Improving a minibinder against a thioredoxin-like protein

The target was a thioredoxin-like fold domain-containing protein from Riemerella columbipharyngis. The binding site lay mainly on a strand running through Y120 and Y122, a helix running from S130 to Q141, and the neighbouring loops.

Target sequence: MFQWCCTQVPLDSLDGIMKREPRYILMNIRSKNCVYCLMQMKRLNKDKDLMRQLNENVYFVEWELEAQPDFSFGGRLFSKNKSAGRYPGEKFIDVYLQEVKGEIGYPLWFVFDKNYNFIYHYFGLLPNKSIMEMVEVLLRQENEK

Starting binder, 85 residues: MKTINASIMFLKDGRILVIVQELDPSLPPNSGGPGLTEGRAIELKLPDDIDPSKIKPGVAVEIEAPSADDDDIAEAVFEKLRELQ

Backbone model:
Amino acid sequence: MFQWCCTQVPLDSLDGIMKREPRYILMNIRSKNCVYCLMQMKRLNKDKDLMRQLNENVYFVEWELEAQPDFSFGGRLFSKNKSAGRYPGEKFIDVYLQEVKGEIGYPLWFVFDKNYNFIYHYFGLLPNKSIMEMVEVLLRQENEK
Amino acid sequence: MKTINASIMFLKDGRILVIVQELDPSLPPNSGGPGLTEGRAIELKLPDDIDPSKIKPGVAVEIEAPSADDDDIAEAVFEKLRELQ
Repeated sequence: MFQWCCTQVPLDSLDGIMKREPRYILMNIRSKNCVYCLMQMKRLNKDKDLMRQLNENVYFVEWELEAQPDFSFGGRLFSKNKSAGRYPGEKFIDVYLQEVKGEIGYPLWFVFDKNYNFIYHYFGLLPNKSIMEMVEVLLRQENEK
Repeated sequence: MKTINASIMFLKDGRILVIVQELDPSLPPNSGGPGLTEGRAIELKLPDDIDPSKIKPGVAVEIEAPSADDDDIAEAVFEKLRELQ
């Protein structure tokens, strides 16, 4: 079946795939009952060229904060029940947003490099044009010839 | 003066990608925070006196710029980054 799809690497598969072929990770994290999160994914799904670029050039990972069971990221385990009843996803975002002032906005965007270093966050709707520009600058750095 | 949220990605060779959003109180709050316009991306070259290794990765800053022109935004971003290092 031809499907470039281009789109989502399951969070549970990410560490295995990264060991074989490291890429930048573009992560979209949604919350339950988030209208802008639904709008974001609708816009992405309508742009087949952008979805192809995401699939070919980064690992695009999309998941729901409150629904994510235990997972590994960069070899680090995020699990429920090890602290005051927080979801694994809440623990994950706290690692990277400890000193961010104000409320966290959704959809939440993170970017990690090929070594799992955190390099970027953004709150809210990210226009498809901005996503494409982000991918293009990351690829340019890889292809410095 | 315009109040602008700037989300900054540090790139190789002293470059940055900045996605800027203007604060607009007439826009409804969303999951992405209070009244922000949809952002646009600006690629900039850091001045030599800004050392990205002294600034937290994934930084976002609120800036005041004389206009939404890229040059005014760039200057305001650089000033704020100097304060952070």

All structures and outcomes here were computed, and none was measured. Each step made a few swaps in the binder and compared the result with the working design, the best so far.

Step 1. Here R40K+A41S was examined, and predicted binding was essentially unaffected. Both on the binder's third strand, these residues faced the target helix. S41 traded alanine's packing on target E133 for a hydrogen bond, while K40, like the arginine, only grazed target S130. Binder G39 lost its hydrogen bond to that serine, so gains and losses may have cancelled. The starting binder remained the working design.

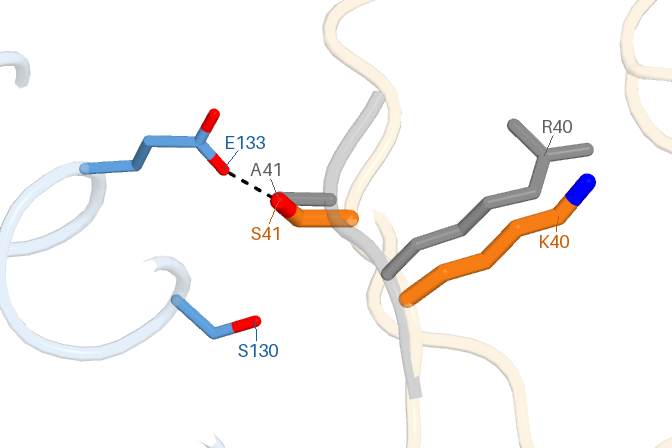
A41S and R40K beside target S130 and E133, with old side chains gray, new ones orange and target residues blue. Each close-up shows one of several predicted models, with close polar atoms joined by dashes; only those that persist from model to model count as bonds in the text.

Step 2. When S7T+S31A+E43D was introduced, predicted binding weakened sharply, and the swaps were dropped. Binder T7 added a hydrogen bond to target Y120, but loop residue 31 lost its backbone hydrogen bonds to target G105 and Y106. Binder D43 kept the salt bridge to target R140 yet sat near target E133, a like charge. Binder M9 also lost some packing. Any of these costs could have contributed.

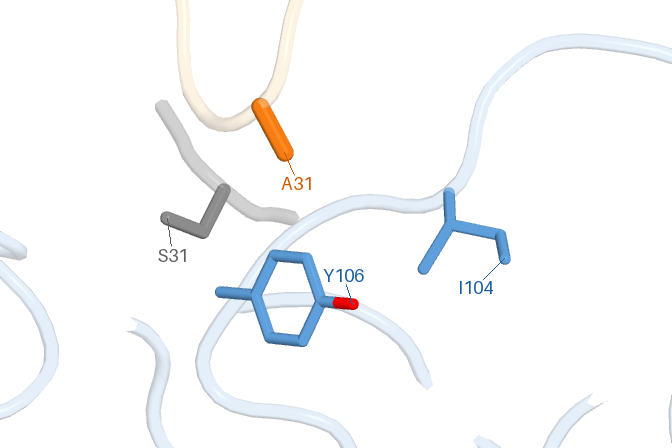
S31A near target I104 and Y106, with the old binder laid onto the new pose.

Step 3. The K12P+P34K variant was assessed next, and its predicted binding was stronger, making it the working design. In the loop after the binder's first strand, P12 still packed on target Q141 but lacked the lysine's backbone hydrogen bond. Position 34 had no steady contact before or after. The pose shifted, and binder S7 and F10 gained hydrogen bonds to target Y120 and I119, the latter between backbones. Proline restricts a loop's shape, so moving one may have helped seat the strand.

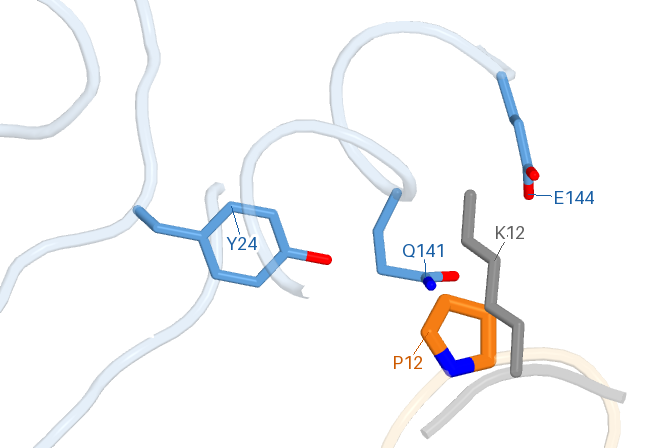
K12P with target Y24, Q141 and E144.

Step 4. Introduced into the working design, E43D+V59T produced a loss in predicted binding and was not kept. The shorter acid still paired with target R140, and loop residue 59 still only brushed target H121. Nearby, binder G58 lost its backbone hydrogen bond to that histidine as binder P57 gained one. These contacts did not clearly explain the loss.

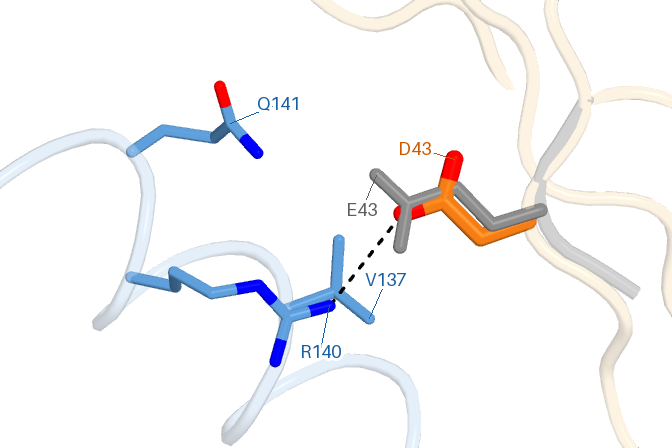
E43D with target V137, R140 and Q141.

Step 5. Here F10L+E38S was examined. Modelled binding was diminished, so the working design stood. The pose shifted, and binder L10 lacked the backbone hydrogen bond that F10 had made with target I119. In a binder loop, the small S38 no longer packed on target P127. New contacts between binder D13 and target Q141 apparently did not compensate.

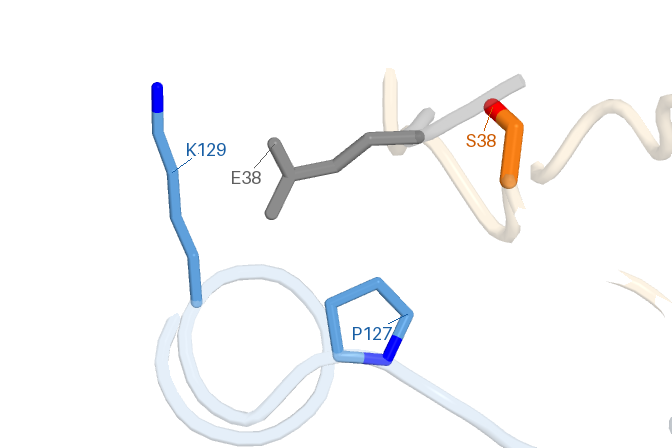
E38S with target P127 and K129.

Step 6. With M9Y+N30V in the binder, predicted binding fell steeply, and the pair was discarded. No reliable pose emerged, so only the old contacts offered clues. M9, on the binder's first strand, had nestled among target V111, I119, Y120, M134 and L138, where a rigid tyrosine might fit less well than flexible methionine. Binder N30 had hydrogen-bonded to target Y122 and the L125 backbone, which a valine side chain cannot do.

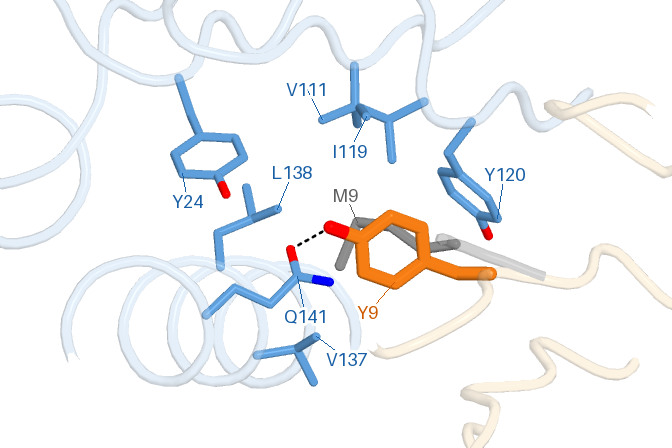
M9Y among target Y24, V111, I119, Y120, V137, L138 and Q141.

Step 7. For the E38K+P57V variant, predicted binding was far weaker than that of the working design, which was retained. The complex could not be modelled with confidence. Binder loop residues E38 and P57 had packed on target P127 and F118, respectively. Reversing the charge at 38 or loosening the loop at 57 could have been responsible.

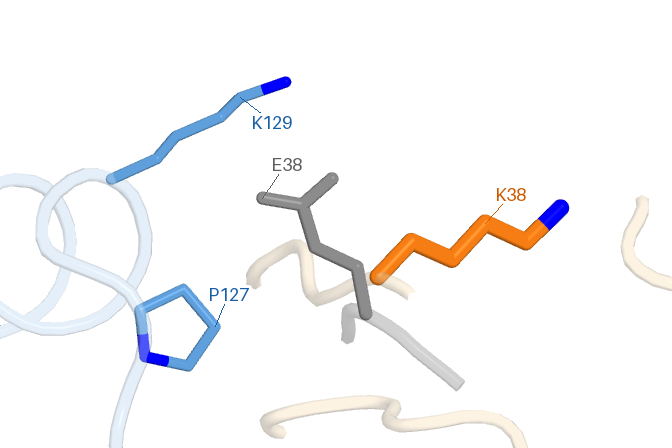
E38K with target P127 and K129.

Step 8. Introducing L17F+G35Q+E64T produced a gain in predicted binding, and all three were carried forward. On the binder's second strand, L17 had packed on target M134 and V137, and the larger F17 reached E133 as well. Binder Q35 made only glancing contacts, and position 64 had no steady ones. Broader coverage of the helix by the ring was a plausible cause, although the pose also shifted.

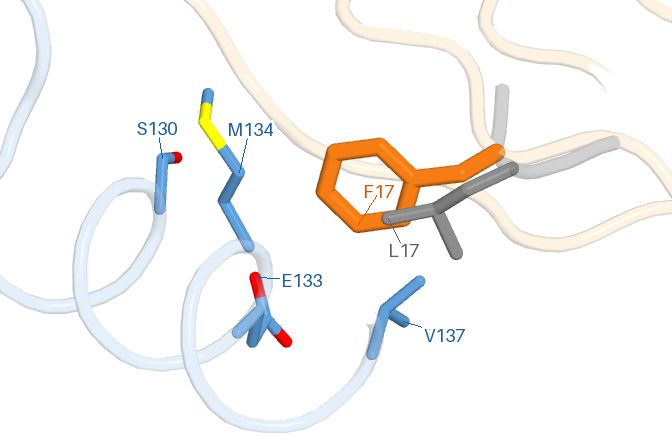
L17F against target S130, E133, M134 and V137.

Step 9. Here M9Q+L11N+R40N was examined. Predicted binding was greatly diminished, with no trustworthy pose, and the swaps were set aside. Binder M9 had packed on target Y120 and L138, and binder L11 on target V137 and Q141, whereas binder R40 had hardly touched the target. Polar amides are costly to bury without hydrogen-bond partners, so the two first-strand swaps were the likelier cause.

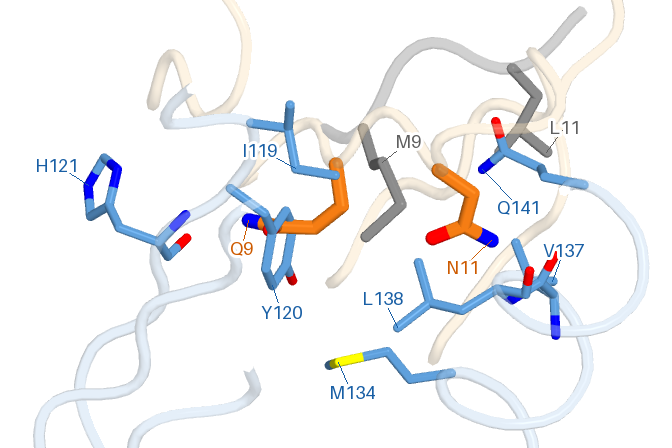
M9Q and L11N near target Y120, M134, V137, L138 and Q141, with the variant laid onto the earlier design's pose.

Step 10. When L36Y+E38D was introduced, predicted binding improved, giving a new working design. Binder position 36 had no steady contact either way. Binder D38 stayed on target P127 but gave up the glutamate's packing on target L125 and its salt bridge with target R43. Elsewhere, binder M9 regained contact with target V111, I119 and M134, while binder S7 lost hydrogen bonds. The benefit may have been indirect, through better seating of the methionine.

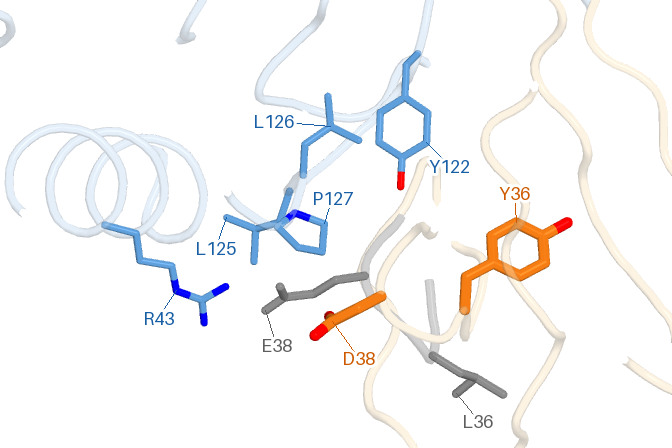
E38D and L36Y with target R43, Y122, L125, L126 and P127.

Step 11. The R15K+P57T variant showed weaker predicted binding and was not adopted. Locally it looked helpful: binder K15 avoided the arginine's close approach to the like-charged target R140, and binder T57 hydrogen-bonded to the target F118 backbone. However, binder D13 lost its hydrogen bonds and packing with target Q141, which may have outweighed both gains.

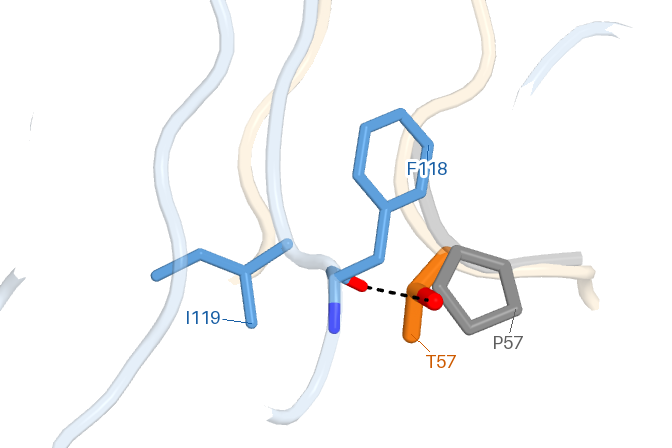
P57T with target F118 and I119.

Step 12. Introduced into the working design, F17H+A60E produced a large loss in predicted binding and was rejected. Binder H17 still touched target E133 and V137 but no longer M134, which binder M9 also left. On the binder's fourth strand, E60 gained a hydrogen bond to target H121. The smaller, more polar histidine ring probably suited the hydrophobic helix face poorly.

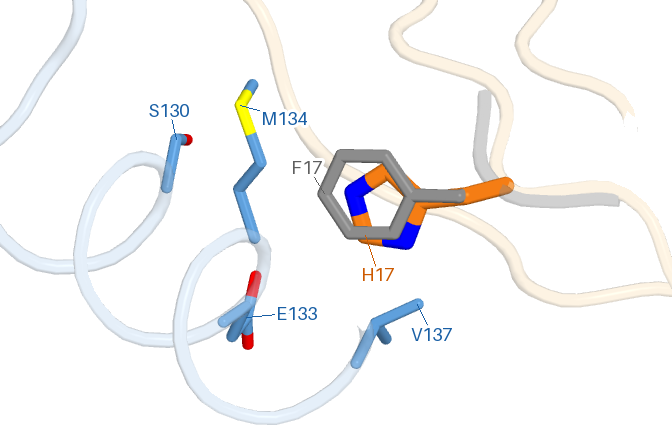
F17H against target S130, E133, M134 and V137.

Step 13. Here I19L+E43Q was examined. Predicted binding was reduced, leaving the working design unchanged. On the binder's second strand, L19 kept the packing on target Y120, Y122 and L126 and added a backbone hydrogen bond. Binder Q43 packed on target V137, but its link to target R140 was now a hydrogen bond instead of a salt bridge. Losing that charge pair was a possible cause.

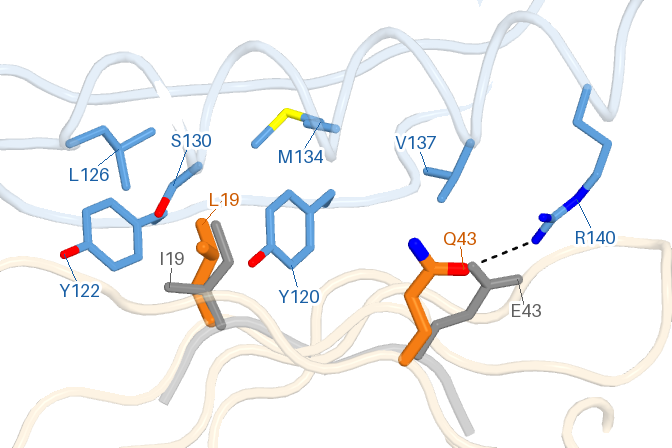
I19L and E43Q with target Y120, Y122, L126, V137 and R140.

Step 14. Once F17L+Q35G+D38E had restored three starting residues, predicted binding weakened greatly, so the reversions were dropped. Binder L17 reached only target M134, losing E133 and V137. Binder E38 recovered its salt bridge with target R43, position 35 still had no steady contact, and binder D13 lost part of its hold on target Q141. Together with steps 8 and 12, this pointed to phenylalanine at 17, though no variant isolated it.

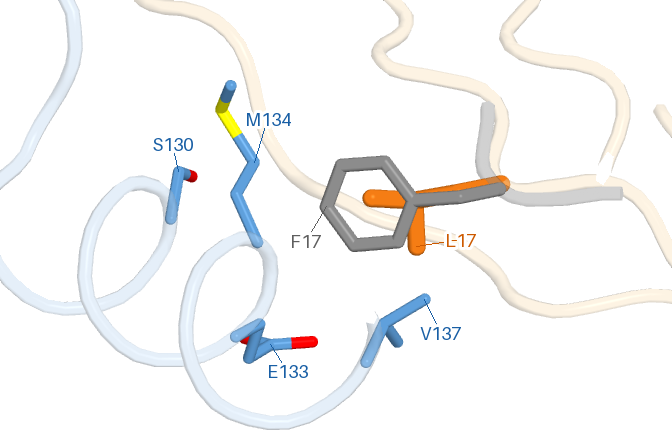
F17L against target S130, E133, M134 and V137.

Step 15. The I8L+D13E+I19T variant was on par with the working design in predicted binding and did not replace it. Binder position 8 stayed marginal to the interface. Binder E13 lost the aspartate's contacts with target Q141 and lay near the like-charged target E144. Binder T19 lost target L126 but still packed on Y120 and Y122, and hydrogen-bonded to Y120. That bond, with new ones from binder S7 and Q21, may have offset the losses.

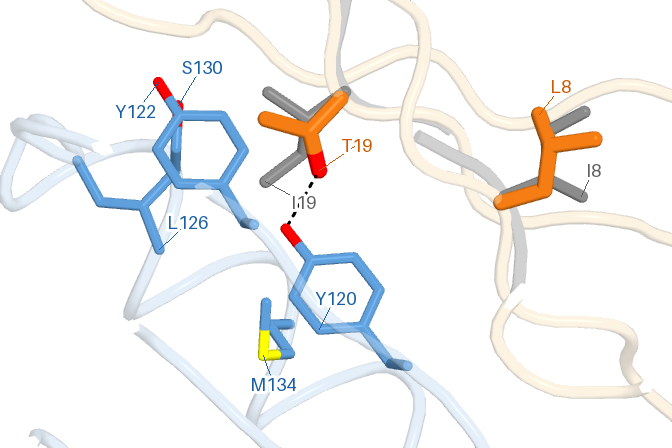
I19T and I8L with target Y120, Y122, L126, S130 and M134.

Step 16. Introducing G32N+A41P produced no net change in predicted binding, and the working design was kept. Binder N32 packed on target loop residues E103 and G105, which glycine had only skimmed, and binder P41 touched target S130 as well as E133. Extra contact at these spots seemed to add little.

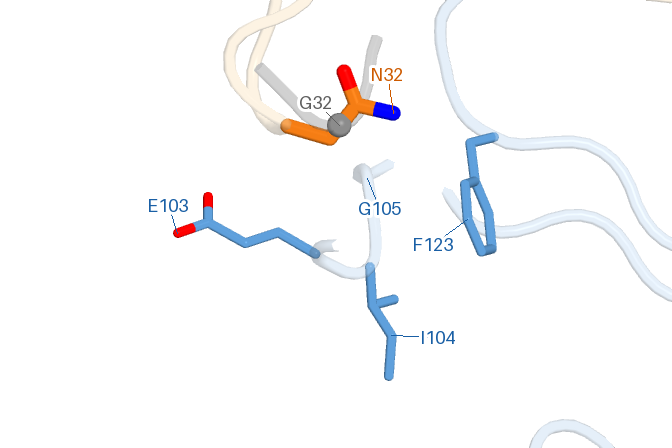
G32N with target E103, I104, G105 and F123.

The best design overall came from step 10 and carried K12P+L17F+P34K+G35Q+L36Y+E38D+E64T. Its interface was modelled with confidence, and its predicted binding was far stronger than that of the starting binder.

Final binder: MKTINASIMFLPDGRIFVIVQELDPSLPPNSGGKQYTDGRAIELKLPDDIDPSKIKPGVAVEITAPSADDDDIAEAVFEKLRELQ

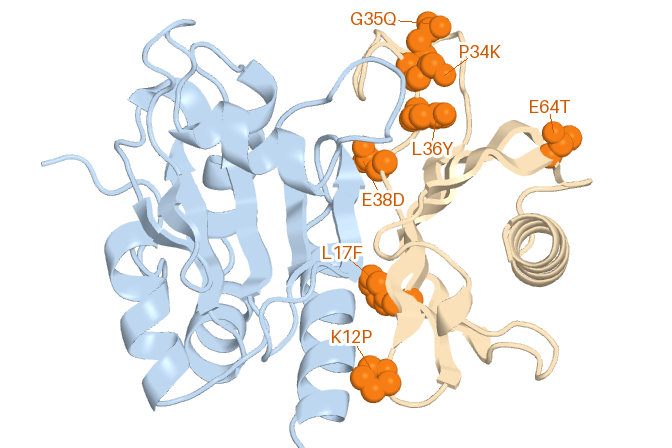
The whole final complex, with the target pale blue, the binder pale orange and side chains that differ from the start as orange spheres.

Because swaps always came in groups, the preferences at single positions remained inferences. The predictions favored a hydrophobic centre on the binder's strands: flexible methionine at 9 against target V111, I119, Y120 and M134, leucine at 11 on target V137 and Q141, and phenylalanine at 17 across target E133, M134 and V137. Position 19 packed on target Y120 and Y122, with isoleucine retained and threonine apparently tolerated.

Around that centre, they favored glutamate at binder 43 facing target R140, aspartate at 38 on target P127, and proline at 12 with aspartate at 13 beside target Q141. They argued against tyrosine or glutamine at 9, asparagine at 11, histidine or leucine at 17, lysine or serine at 38, and replacing proline at 57. An added hydrogen bond or salt bridge was no guarantee of a predicted gain, especially when packing on the target helix was lost.